User: The target is the flagellar motor switch protein FliN from Hyphomicrobiales.

Target sequence: MGHGMSFADVEEETVAEVTPNLDVIMNIPVTMQVVLGSTVMPVANLMKLGRGAVVKLDTNISDPVDLIVNGRIVARGEVVVLENEESRFGITLTEIVAPTARQPRAKGA

Starting minibinder: NNDDEELDREILRFARREARKVVRRMKRKYPGIKASISIDKTEDGWYFEHEFEDEDGNWEYHEEIFERSIDLLIMLVVRYLYLSQ

Folding the sequences together gives this model.
Amino acid sequence: MGHGMSFADVEEETVAEVTPNLDVIMNIPVTMQVVLGSTVMPVANLMKLGRGAVVKLDTNISDPVDLIVNGRIVARGEVVVLENEESRFGITLTEIVAPTARQPRAKGA
Amino acid sequence: NNDDEELDREILRFARREARKVVRRMKRKYPGIKASISIDKTEDGWYFEHEFEDEDGNWEYHEEIFERSIDLLIMLVVRYLYLSQ
């Protein structure tokens, strides 16, 4: 039994409009994380890390940083320093990231 | 428990409204496009499917199962924000 709602099914249900509880939905907390970059290393290199070690990331200093919400990239931006809050970082959003398309799955399978 | 199930139903209802907004925005931005979003609760989790085909025959398909209903909602919000820029 497939339960997917097609575009047509979704449109038909809008006629019997039901108002969601917006206060509950809008107050759901989410966490945004910032990723400067990443690196791939063998376990042997990981075991050699110590205080003062330098880890080379896969990004350039001029590259935008990724903003992650619940494990998904949602935006990119630039790191800024918030002048009114000395030594506090902020991010200026430069791009909202579209979800990545995936390979088609055979319909009806 | 019943409170968690009720919250999930509210999120699903809201997500379906957001999905309709996303599809309408796509059709307005790209006249002649075929687009659909399907959303459902399944035994494996929260099912999402997005399919769209433009006038040039380029075709995109995205299918995903989310563990939590809020993750499905976030996906739809991000799509809407993307289309709004």

Reply: Every structure and effect on binding described here comes from computation, not experiment.

User: The first round is K27L, at a position in the binder's first helix with no steady target contact. Should it be avoided?

Reply: Not necessarily; it is predicted to be neutral. Leucine makes no steady contact either, which probably explains this, although binder R13 now meets target P20. The starting design remains the incumbent.

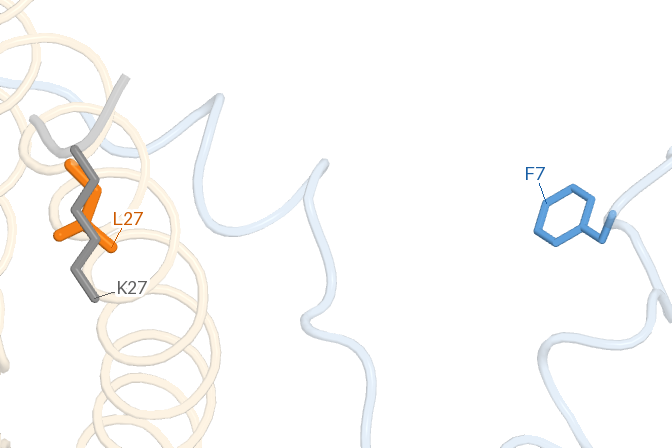
Binder mutation K27L is shown with target F7, with the old side chain gray, the new one orange and the target blue. Here and below, any dashes link polar atoms that lie close in one sampled model; the discussion ignores those that don't recur across predictions.

User: Binder E10, in the same helix, hydrogen-bonds to the backbone of target N21. In which direction does E10Y shift affinity?

Reply: Downward; predicted affinity drops. The variant cannot be placed reliably on the target. A bulky ring may be a poor substitute for the carboxylate accepting that hydrogen bond.

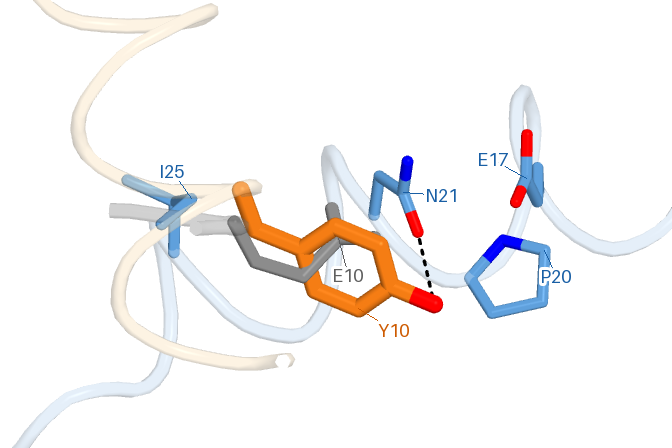
E10Y is shown with target E17, P20, N21 and I25.

User: H50, on the binder's second strand, has no stable partner on the target. Is H50E expected to enhance or reduce affinity?

Reply: It is expected to enhance it, and this variant becomes the incumbent. The binder shifts, with E50 grazing target T100 and E10 resting against target N21, while binder R16 and F66 leave target M5 and R72. A negative charge may suit this arginine-bearing stretch of the target, though so light a contact explains little.

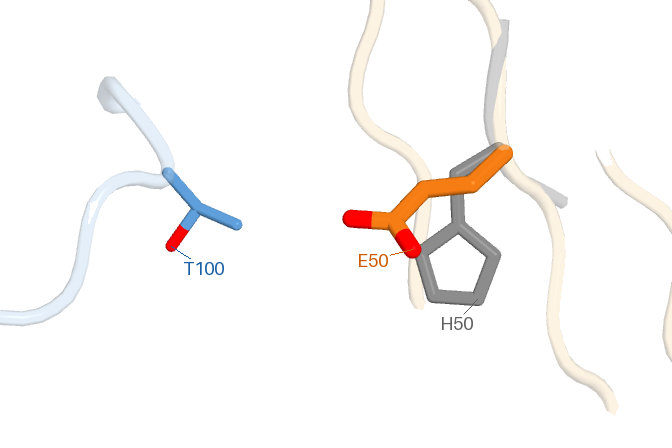
H50E is shown with target T100, with the old binder overlaid on the new pose.

User: With E10 now against target N21, does the binder bind better with E10A?

Reply: No, it is predicted to bind far worse, with no dependable bound arrangement. This incumbent seems to rely on glutamate's reach or charge, and alanine offers neither.

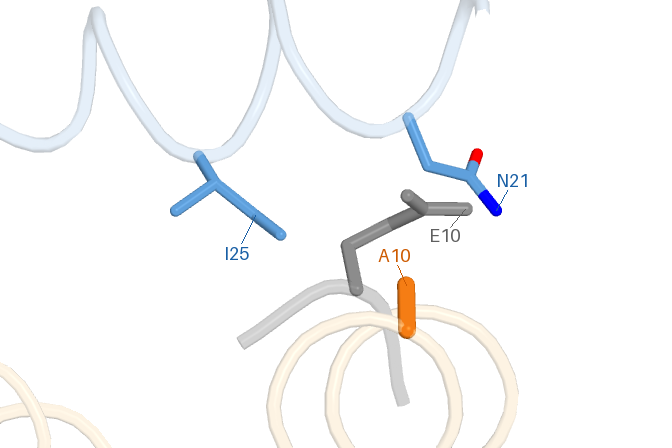
E10A is shown with target N21 and I25.

User: Binder E50 only brushes target T100. If the E50F variant were made, would it lose grip?

Reply: Yes, its predicted grip would loosen sharply, and its placement is uncertain. Glutamate outranks both histidine and phenylalanine, suggesting that this spot prefers a flexible acid to a ring.

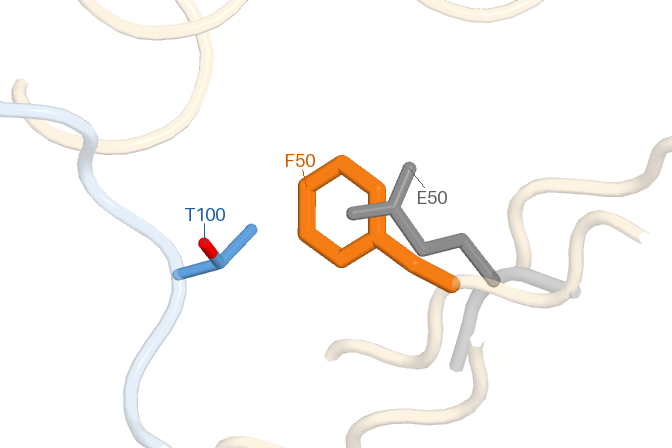
E50F is overlaid on the earlier design's pose, with target T100.

User: I11, in the binder's first helix, nestles against target I25 and I28. Should I11M be avoided?

Reply: Yes, predicted binding falls steeply. No trustworthy pose emerges, but branched isoleucine may fit this hydrophobic patch in a way that longer, floppier methionine cannot.

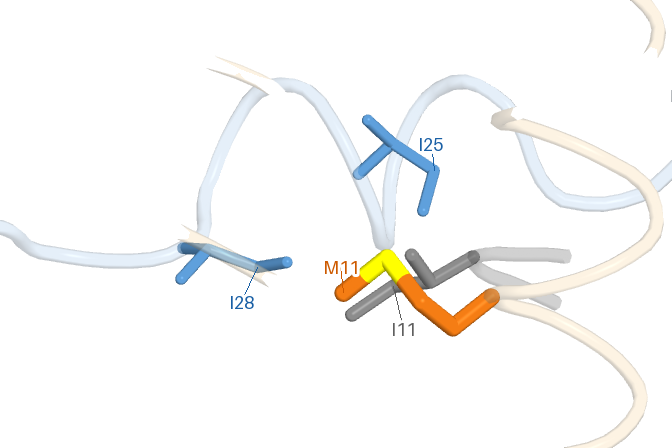
I11M is overlaid on the earlier design's pose, with target I25 and I28.

User: Binder L7, in the first helix, lies against target I28, and L81, in the second, skims target I96. Which way does L7I with L81F move affinity?

Reply: Downward; affinity likely drops a long way. The binder shifts, leaving I7 in faint contact with target V24 and I28, and F81 with target P99. Despite some new contacts elsewhere, binder F14 loses target M26, and binder M75 and V78 lose target P99. Disturbed helix packing is a plausible cause, but neither mutation can be singled out.

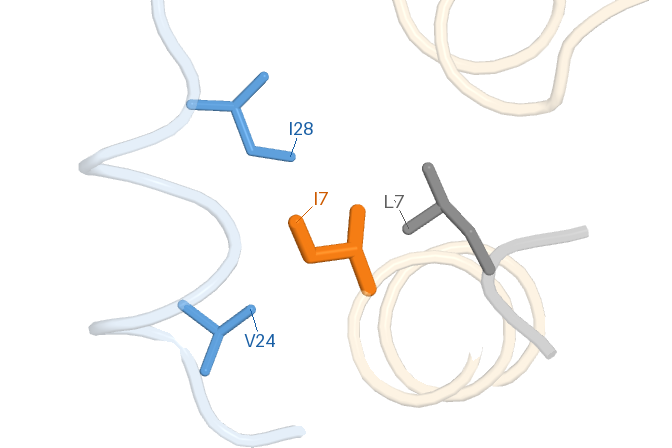
L7I is shown with target V24 and I28.

User: D71, in the binder's second helix, lightly touches target N70. Is D71N expected to be affinity-enhancing or affinity-reducing?

Reply: It is expected to be neither, so the incumbent stays. The pose moves and binder Y61 reaches target Q103, while N71 keeps the same light touch. The charge here seems dispensable.

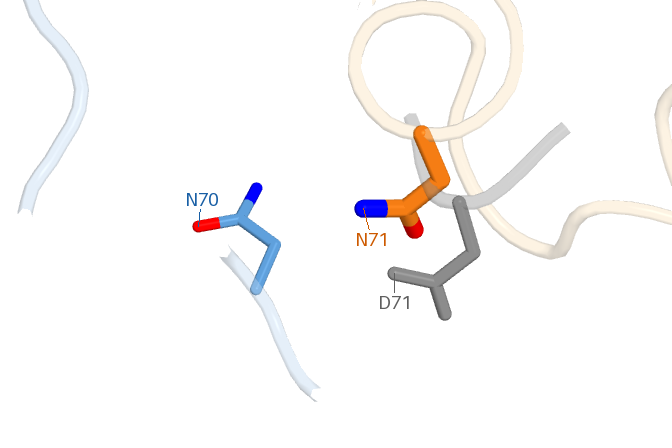
D71N is shown with target N70.

User: On the binder's third strand, W59 leans on target R105 and H62 on target T100. Is binding better with W59Y and H62Y together?

Reply: No, it is predicted to be worse. Y59 has no lasting contact, while Y62 covers target T100 and A101. Either the lost packing against arginine or the larger ring at 62 could be responsible.

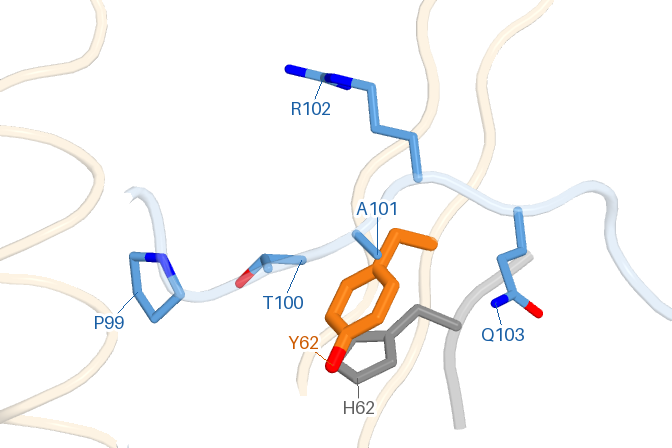
H62Y is shown with target P99, T100, A101, R102 and Q103.

User: Binder F14, in the first helix, sits against target L22, I25 and M26, and the terminal Q85 against target I96. Would a variant with F14I and Q85I lose grip?

Reply: Yes, its modelled grip would loosen greatly, leaving no reliable pose. Isoleucine may cover the target's hydrophobic helix less fully than phenylalanine does, although Q85I could also contribute.

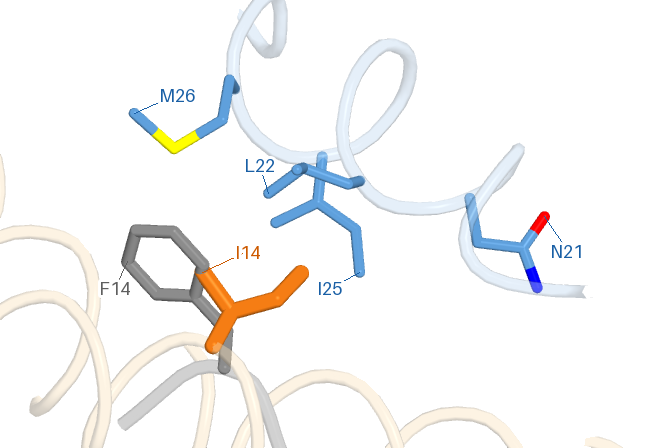
F14I is shown with target N21, L22, I25 and M26.

User: Binder E10 still rests on target N21. Should the charge reversal E10K be avoided?

Reply: In this incumbent, yes; computed binding drops heavily, and the binder has no well-defined placement. As with tyrosine and alanine, losing glutamate may remove a contact that this version of the interface depends on.

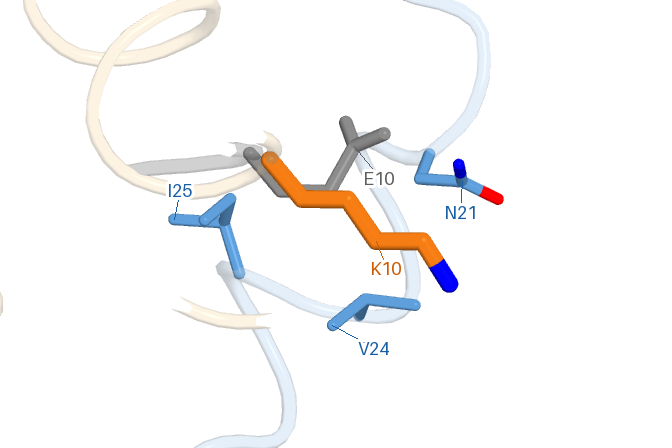
E10K is overlaid on the earlier design's pose, with target N21, V24 and I25.

User: F52, on the binder's second strand, makes no consistent target contact. In which direction does F52V shift affinity?

Reply: Upward; predicted affinity rises, and F52V joins H50E in the incumbent. V52 settles against target R102, binder E49 forms a salt bridge with target R105, and binder Y61 meets target Q103 and P104. Valine suits strands, and its smaller size may let the target's tail lie closer to the sheet.

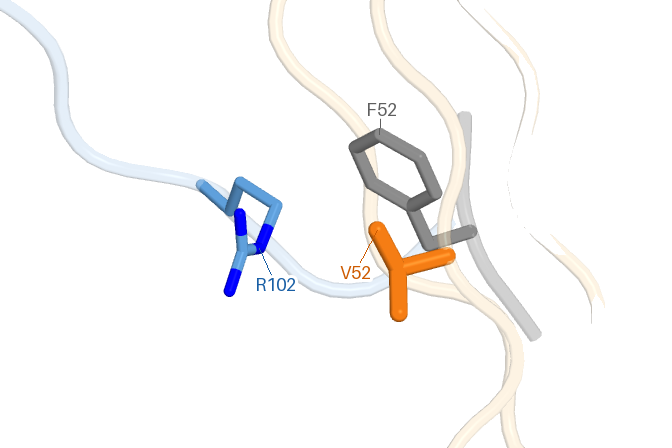
F52V is shown with target R102.

User: On the third strand, binder E60 forms a salt bridge with target R102. Binder Y61 lies along target Q103, P104 and R105, hydrogen-bonding to Q103. Is E60Y with Y61D expected to enhance or reduce affinity?

Reply: It is expected to reduce it severely, and no convincing complex forms in the model. The pair removes both a charge partner and an aromatic surface for the tail, so either loss might matter.

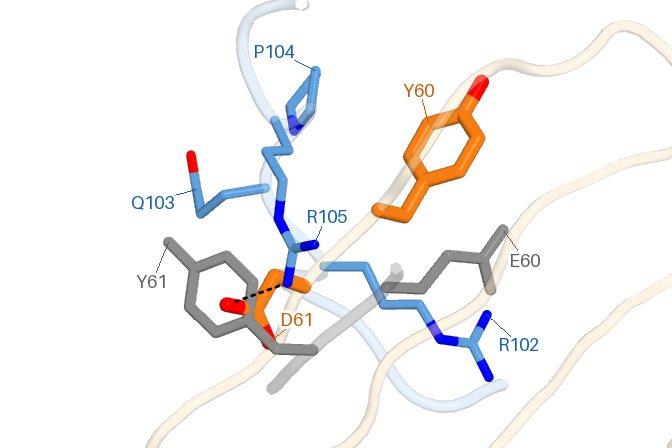
E60Y and Y61D are shown with target R102, Q103, P104 and R105.

User: Binder D40, on the first strand, has no steady contact. R79, in the second helix, touches target P99 and sits near target R102. Does the binder bind better with D40E and R79Y?

Reply: Yes, it is predicted to bind better, and both mutations enter the incumbent. Y79 lies against target P99 and T100 and hydrogen-bonds to R102. Binder F48 and E50 also engage T100, the latter with a hydrogen bond, while binder L7, R17 and L73 lose contacts with target I28, P20 and I25. E40 still has no partner, so relief of repulsion between the arginines is a plausible explanation, though R79Y is not tested alone.

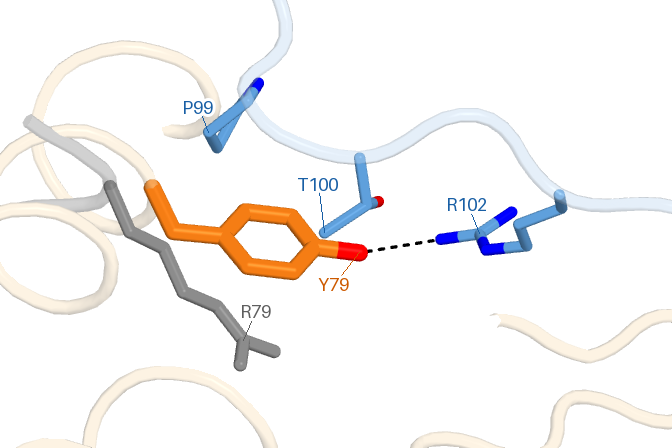
R79Y is shown with target P99, T100 and R102.

User: Binder W59 now shares a backbone hydrogen bond with target R105. Would W59Y alone loosen the grip?

Reply: No, the predicted grip stays about the same, and the incumbent keeps W59. Y59 retains the bond, which needs no particular side chain, and rests on R105, while binder Y61 loses target P104. This hints that H62Y is the costly half of the earlier pair, but the backgrounds differ.

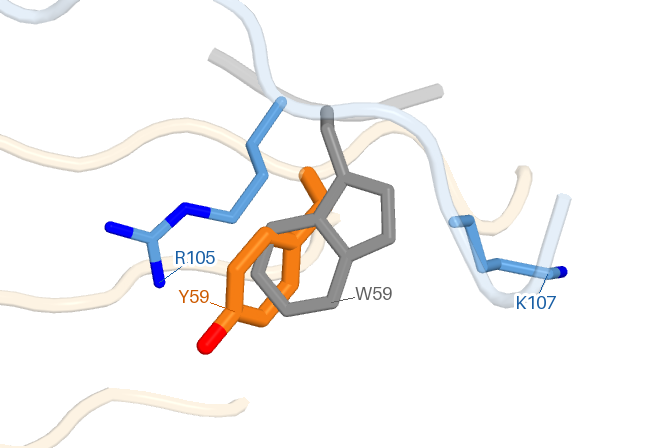
W59Y is shown with target R105 and K107.

User: Binder E50 now hydrogen-bonds to target T100 and forms a salt bridge with R102. I70, in the binder's second helix, contacts target I28. Should E50Q with I70A be avoided?

Reply: Yes, predicted binding falls sharply, with no reliable bound structure. Glutamine cannot form the salt bridge and alanine offers less hydrophobic surface, so either or both may be to blame.

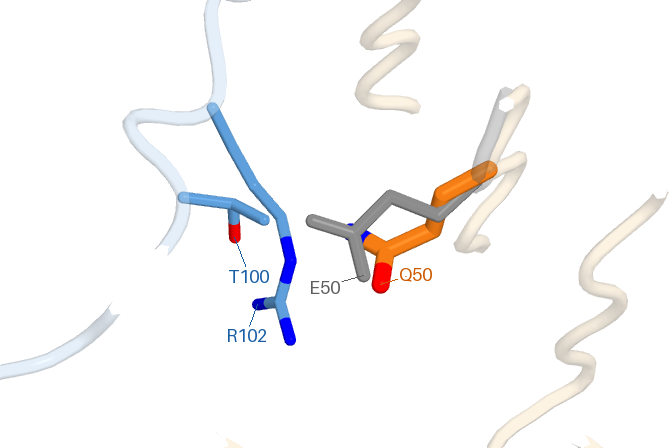
E50Q is overlaid on the earlier design's pose, with target T100 and R102.

User: Binder E10 now only grazes target N21 and I25, while E51, on the second strand, forms a salt bridge with target R105. Which way does E10K with E51D shift affinity?

Reply: Neither way; predicted affinity is about unchanged, and the incumbent stands. K10 lies against N21, and the shorter D51 keeps the salt bridge. A better-held target tail may now make glutamate at 10 less important, although compensation by D51 cannot be excluded.

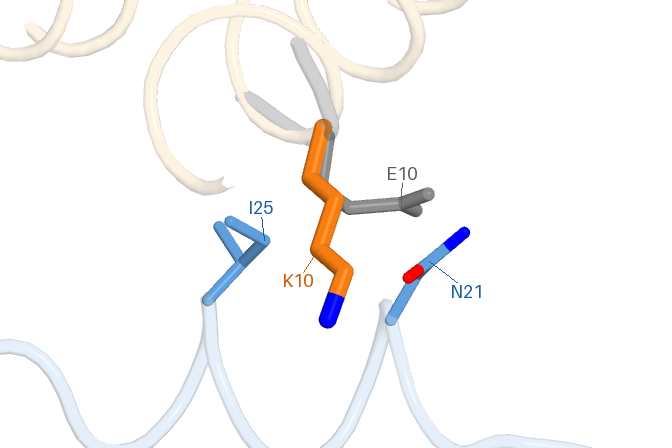
E10K is shown with target N21 and I25.

User: Which design is best overall?

Reply: The one carrying D40E, H50E, F52V and R79Y, which is predicted to bind far better than the start and has a confidently modelled interface.

Its sequence: NNDDEELDREILRFARREARKVVRRMKRKYPGIKASISIEKTEDGWYFEEEVEDEDGNWEYHEEIFERSIDLLIMLVVYYLYLSQ

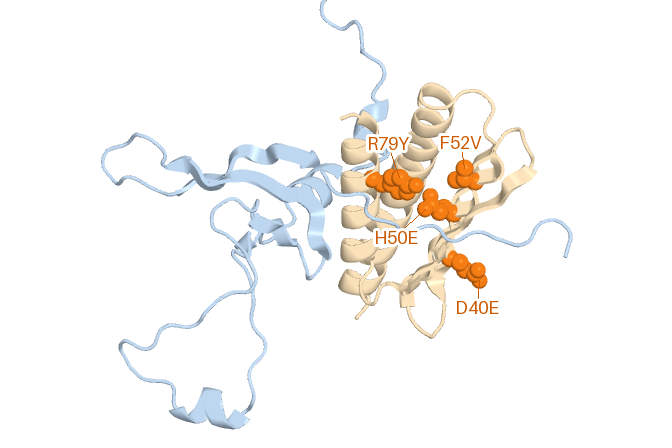
The whole final complex shows the target in pale blue and the binder in pale orange, with side chains that differ from the start as orange spheres.

User: What does this target want from a binder?

Reply: The predictions favor hydrophobic side chains on the binder's helices: I11 and I70 against target I28, and F14 across target L22, I25 and M26. Of these, only I11 is tested alone. Binder I74, M75, V78 and Y82 extend the modelled packing to target V69, R72, V74 and I96, though none is varied.

Along the target's basic tail, they favor acids and aromatic rings on the binder: E50 and E60 for target R102, acids at 49 and 51 for target R105, and Y61 along target Q103 to R105. They also favor a compact valine at 52 and, with less certainty, histidine at 62 and an uncharged hydrogen-bonding tyrosine at 79.

They argue against methionine at 11, rings at 50, and combinations that trim the hydrophobic contacts or remove the acids facing target R102. Binder positions 27, 59 and 71 tolerate the single mutations tried. Glutamate is the safer choice at 10, where the predicted cost of replacement appears to depend on the rest of the interface.